Researcher: A phenylalanine sits on a strand of this target, a DUF6566 domain-containing protein from Xanthomonas, facing a helical minibinder of 72 residues.

Target: MSRQSRFETTTYCEHEIRVRVEQASPTAKWTPWVDVYADGGGTRLPRINDGTQTWDTYQDAIAQGFRAGRQLIDKQRQTVDA

Starting binder: SLERKLRSLDDEGFMDVGMRQLRAFRRGKLSVEEMREFLRILKRVARGDDLRESFADTIERQPREHVRRYLQ

Modeller: That is the target's F7, touched by binder helices 2 and 4. Every structure and binding verdict here comes from prediction, not measurement. Each step is compared with the parent sequence, the best design so far.

Researcher: Is the variant with M to S at position 15 predicted to bind more strongly?

Modeller: No, it appears to bind more weakly. M15, on helix 2, rests against the target's F7 and R18. Serine is probably too short to reach them, and the variant has no reliable placement.

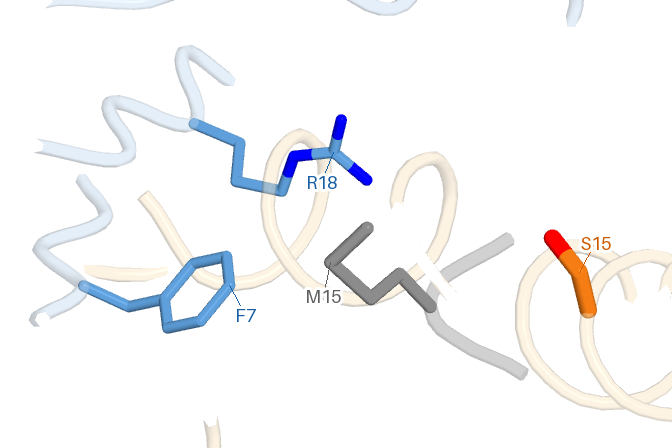
M to S at position 15, laid onto the parent's pose near F7 and R18, with the old side chain gray, the new one orange and target residues blue. Only one of the repeated predictions is pictured each time, with dashes for its possible hydrogen bonds; the text counts only contacts that most of the models share.

Researcher: Tell me if F to V at position 55 compromises binding.

Modeller: It doesn't; it is predicted to strengthen it. F55, on helix 4, touches the target's F7 and R18, while valine touches only F7. The binder shifts, bringing its M19 onto F7 and pairing its D16 with R18, though its E12 and M15 lose R18. The smaller side chain may let the helices settle better. This becomes the parent sequence.

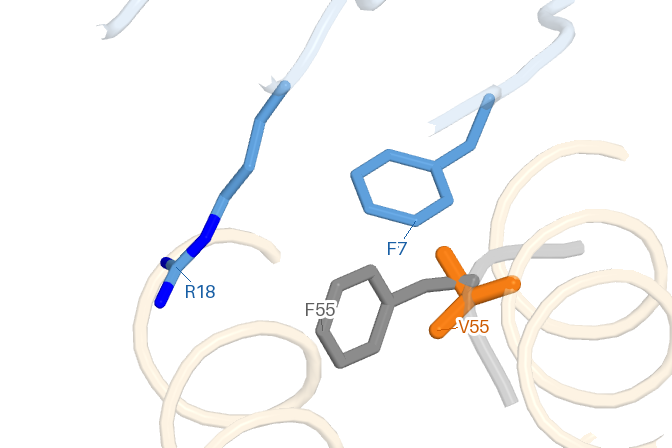
F to V at position 55, with the target's F7 and R18.

Researcher: State whether E to A at position 12 is favourable or unfavourable.

Modeller: Unfavourable, by the prediction. E12, on helix 2, forms a salt bridge with the target's R44. Alanine has no charge and makes no lasting contact, which likely explains the cost.

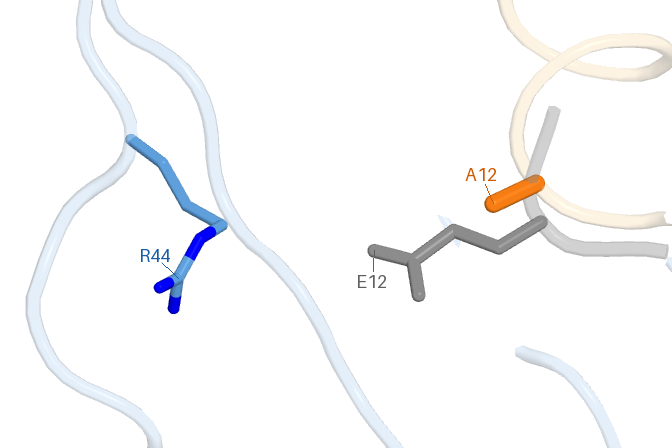
E to A at position 12, with the target's R44.

Researcher: Does S to P at position 54 leave binding better or worse?

Modeller: Much worse in the model, with no dependable pose. S54 lies against the target's R6 and hydrogen-bonds to the F7 backbone. Proline cannot donate that bond and may also distort helix 4.

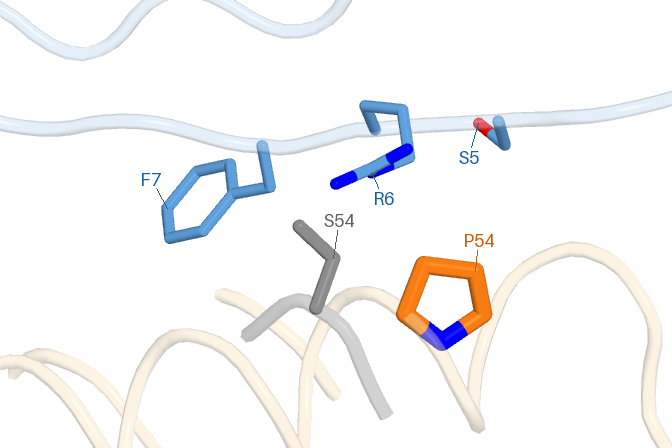
S to P at position 54, with the target's S5, R6 and F7.

Researcher: Up, down or flat: binding after R to F at position 61?

Modeller: Predicted down. R61, on helix 4, pairs with the target's E8. Phenylalanine cannot replace that salt bridge and finds no stable partner, and the binder's T58 also stops touching E8.

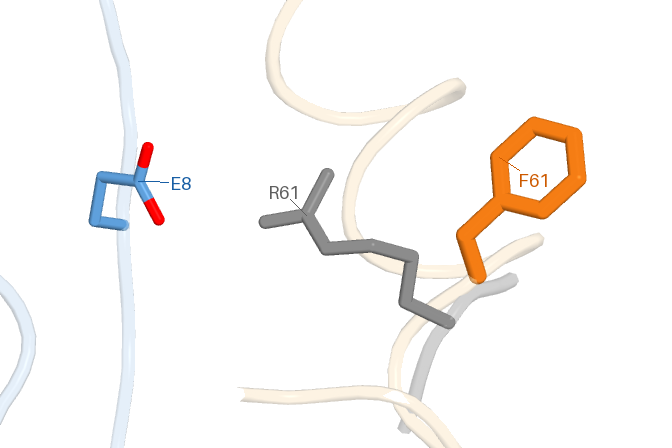
R to F at position 61, with the target's E8.

Researcher: Weaker or stronger: the binder with D to F at position 16?

Modeller: Far weaker, as computed, and its placement is uncertain. The binder's D16 forms a salt bridge with the target's R18. A bulky, uncharged ring presumably suits that charged patch poorly.

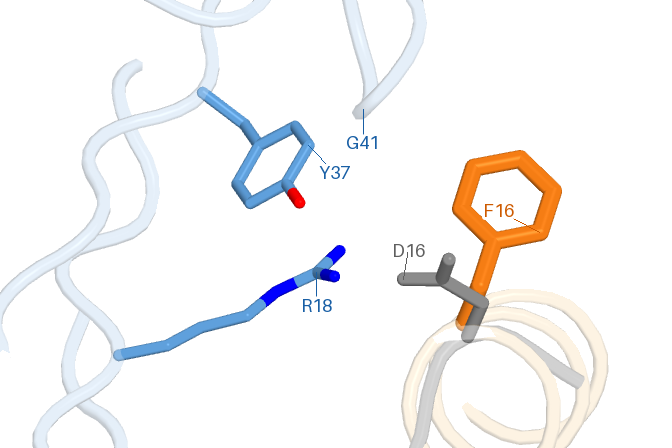
D to F at position 16, with the target's R18, Y37 and G41.

Researcher: Is stronger binding predicted with M to L at position 19, D to A at position 50 and Q to R at position 62?

Modeller: No, it appears far weaker. In the parent sequence, M19 spans the target's F7, T9, E16 and R18, D50 grazes its R3 through R6, and Q62 bonds to its T9 backbone. No trustworthy pose remains, and the blame cannot be divided.

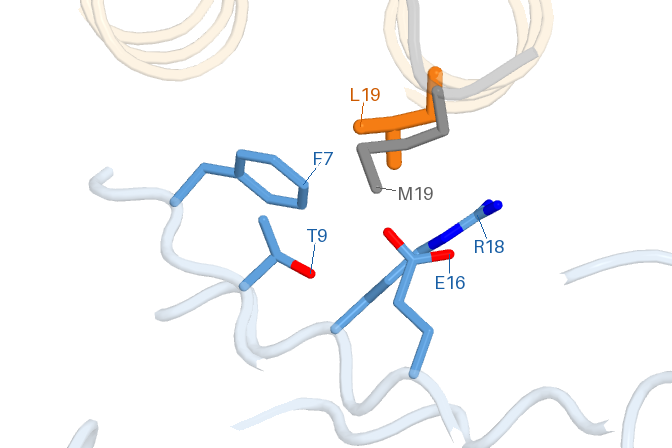
M to L at position 19, with the target's F7, T9, E16 and R18.

Researcher: Do E to A at position 12, S to D at position 54 and Q to E at position 62 compromise binding?

Modeller: Yes, severely, in the prediction. The old side chains engage the target's R44 and the backbone at F7 and T9, and the variant has no settled pose. The alanine is costly alone, but the share of the two new acids is unknown.

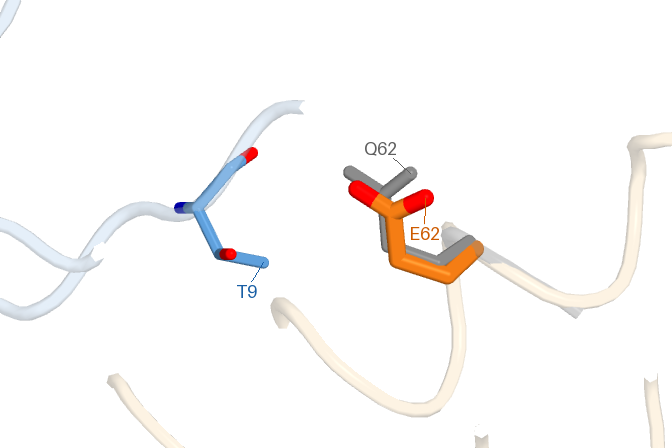
Q to E at position 62, laid onto the parent's pose beside the target's T9.

Researcher: Is D to A at position 50, alone, favourable or unfavourable?

Modeller: It is computed to be unfavourable. D50 only brushes the target's R3 through R6, and alanine loses even that. The binder's R27 and Q62 also lose hydrogen bonds to the target's backbone. A negative charge near those arginines may help position the binder.

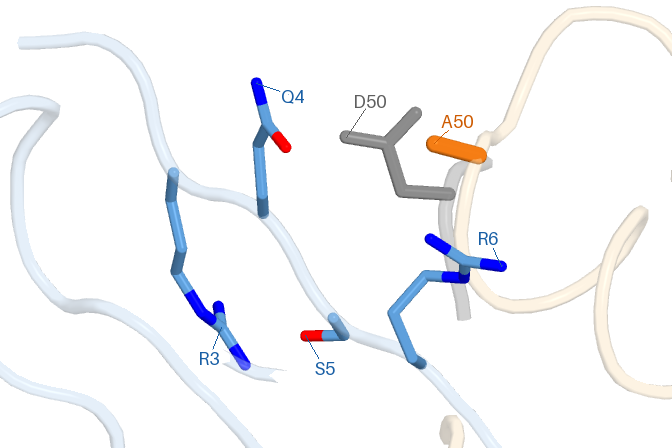
D to A at position 50, with the target's R3, Q4, S5 and R6.

Researcher: Is binding better or worse with T to F at position 58?

Modeller: Far worse, by the prediction. T58, on helix 4, sits against the target's F7 and E8 and hydrogen-bonds to the F7 backbone. Phenylalanine lacks the hydroxyl and probably crowds the strand; no convincing pose emerges.

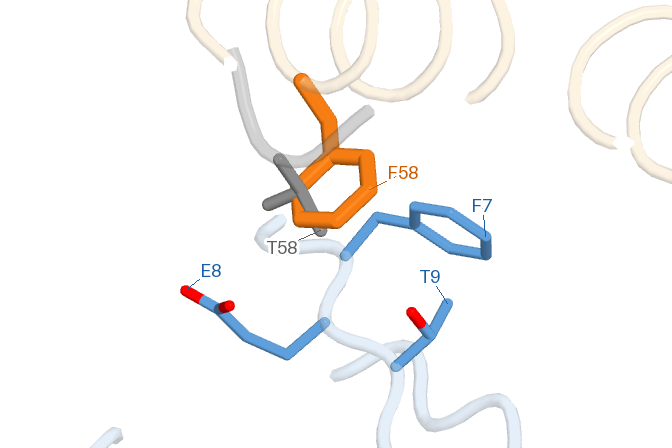
T to F at position 58, with the target's F7, E8 and T9.

Researcher: Up, down or flat after I to L at position 59, Q to H at position 62 and Y to N at position 70?

Modeller: Up, in the model. L59 grazes the target's F7, which isoleucine does not reach. H62 stays against its T9, here without glutamine's backbone bond, and position 70 makes no steady contact either way. The binder's E12 and M15 regain the target's R18, while M19 loses it. No single mutation can take the credit, and all three enter the parent sequence.

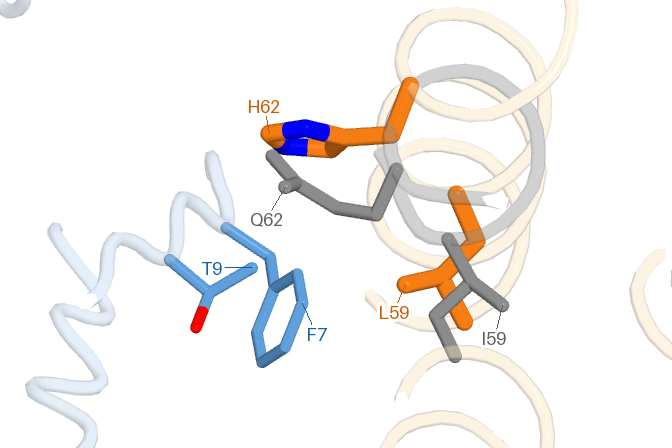
Q to H at position 62 and I to L at position 59, with the target's F7 and T9.

Researcher: Weaker or stronger with V to F at position 17, V to F at position 55 and T to V at position 58?

Modeller: Predicted much weaker, with no reliable pose. The binder's V17 has no regular target contact, while V55 and T58 both meet F7. Restoring the ring at 55 and removing the hydroxyl at 58 are plausible causes, but neither is isolated here.

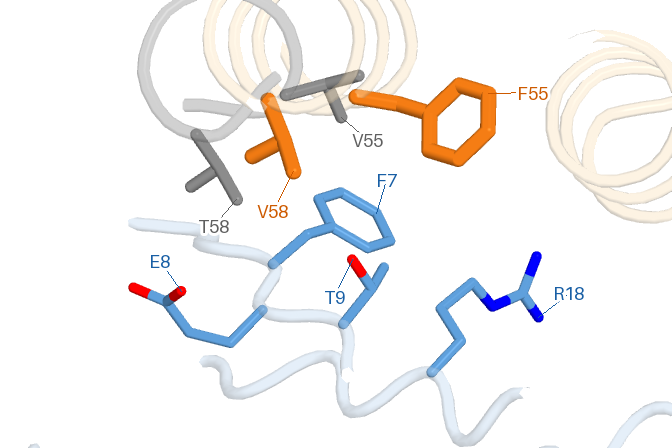
T to V at position 58 and V to F at position 55, with the target's F7, E8, T9 and R18.

Researcher: Is D to E at position 57 predicted to bind more strongly?

Modeller: No, it appears comparable. Neither acid holds a contact with the target from this spot on helix 4. The binder's R27 regains a bond to the target's G40 backbone, but the parent sequence stays.

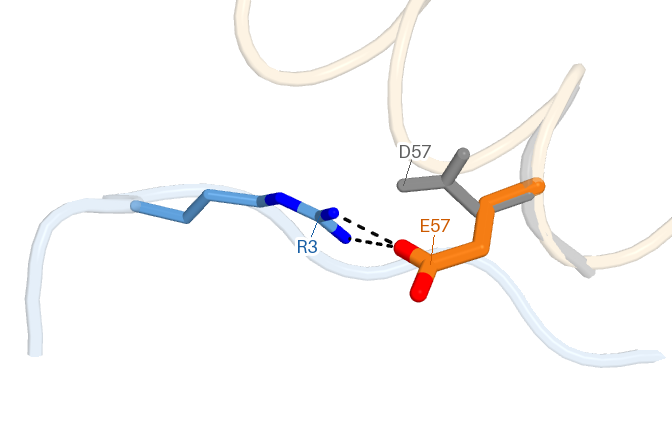
D to E at position 57, with the target's R3.

Researcher: Tell me if L to M at position 22, R to E at position 23 and L to Y at position 51 compromise binding.

Modeller: Yes, predicted binding falls sharply. Position 22 loses a faint touch on the target's T9, and Y51 adds F7 to leucine's contacts with S5 and R20. R23 pairs with the target's E16 and bonds to its G40 backbone, whereas glutamate merely skims G40. That charge reversal is a likely culprit, though it is not tested alone.

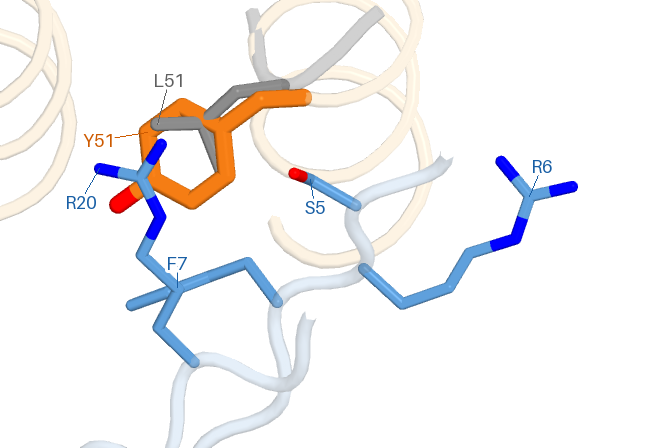
L to Y at position 51, with the target's S5, R6, F7 and R20.

Researcher: Favourable or unfavourable: L to D at position 51?

Modeller: Strongly unfavourable, as modelled, leaving no credible pose. L51, on helix 4, lies against the target's S5 and R20. Aspartate might seem to suit an arginine, but this position apparently needs nonpolar bulk.

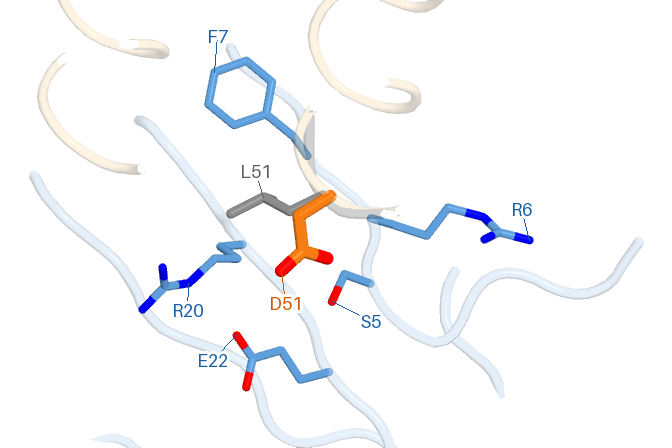
L to D at position 51, laid onto the parent's pose near the target's S5, R6, F7, R20 and E22.

Researcher: Does M to N at position 19 leave binding better or worse?

Modeller: The prediction is far worse, with the pose unresolved. From helix 2, M19 covers the target's F7, T9 and E16. Short, polar asparagine probably cannot fill that space.

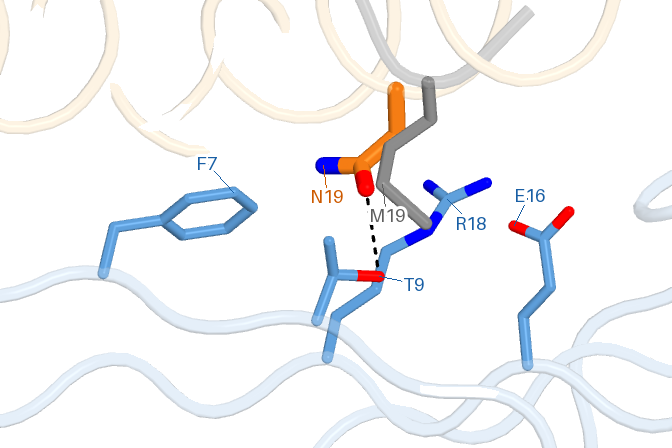
M to N at position 19, with the target's F7, T9, E16 and R18.

Researcher: Up, down or flat after M to Y at position 19?

Modeller: Steeply down in the model, again without a firm pose. With both a smaller residue and a larger one faring badly, the patch around the target's F7 seems to suit methionine's slim, flexible chain.

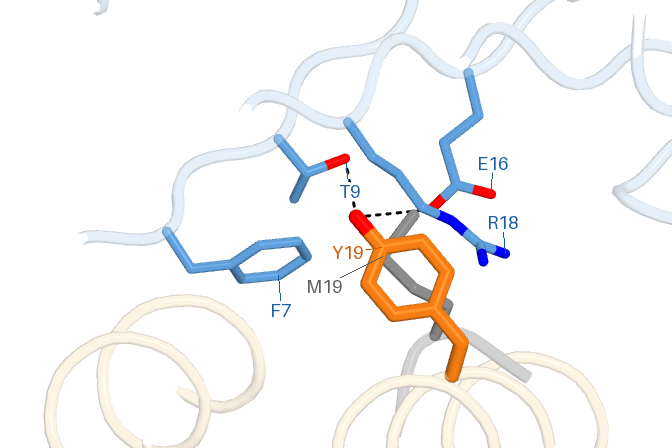
M to Y at position 19, with the target's F7, T9, E16 and R18.

Researcher: Weaker or stronger with T to I at position 58?

Modeller: Much weaker, as predicted. Isoleucine keeps the target's F7 and E8 and adds T9, but loses the bond to the F7 backbone. The binder's E12 and M15 also lose the target's R18. Every replacement tried at 58 lacks a hydroxyl, suggesting that the bond matters more than extra packing.

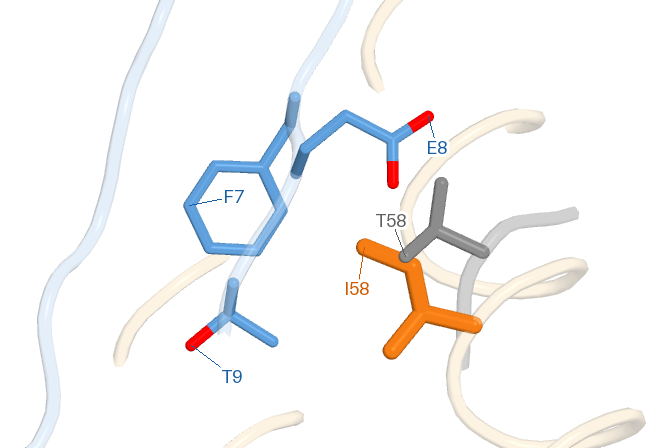
T to I at position 58, with the target's F7, E8 and T9.

Researcher: Is the variant with P to A at position 63 predicted to bind more strongly?

Modeller: Yes, it appears to. Neither residue has a steady target contact, and the binder's M19 trades the target's T9 for R18. The contacts don't explain the gain, though alanine may steady helix 4. The mutation is kept.

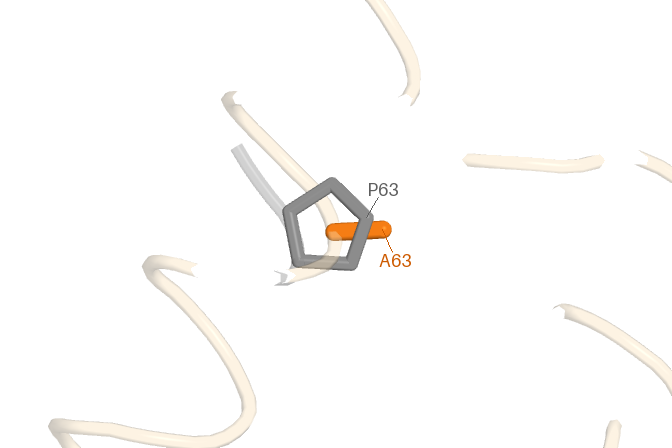
P to A at position 63, with no target residue close enough to draw.

Researcher: Which design is best overall?

Modeller: That one, with V55, L59, H62, A63 and N70. Its modelled interface is confident, and its predicted binding is far better than the starting binder's.

Final binder: SLERKLRSLDDEGFMDVGMRQLRAFRRGKLSVEEMREFLRILKRVARGDDLRESVADTLERHAREHVRRNLQ

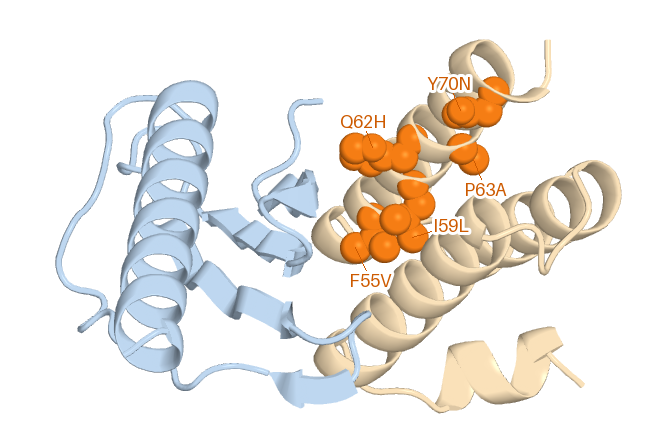
The final complex, with the target pale blue, the binder pale orange and side chains that differ from the start as orange spheres.

Researcher: What does this target want from a binder?

Modeller: The predictions favor nonpolar packing around the target's F7, with methionines at binder positions 15 and 19 and a compact valine at 55, plus leucine at 51 against the target's S5 and R20. They favor small hydroxyl-bearing residues at 54 and 58 for bonding to the F7 backbone, and histidine at 62 fits against the target's T9, regaining a backbone bond in the final model.

Around that core they favor matched charges: the binder's E12 with the target's R18 and R44, its R23 with the target's E16, and its R61 with the target's E8, with aspartates kept at 16 and 50. They disfavor aromatic rings at 16, 19, 55, 58 and 61, short polar residues at 15, 19 and 51, and proline at 54 or 63.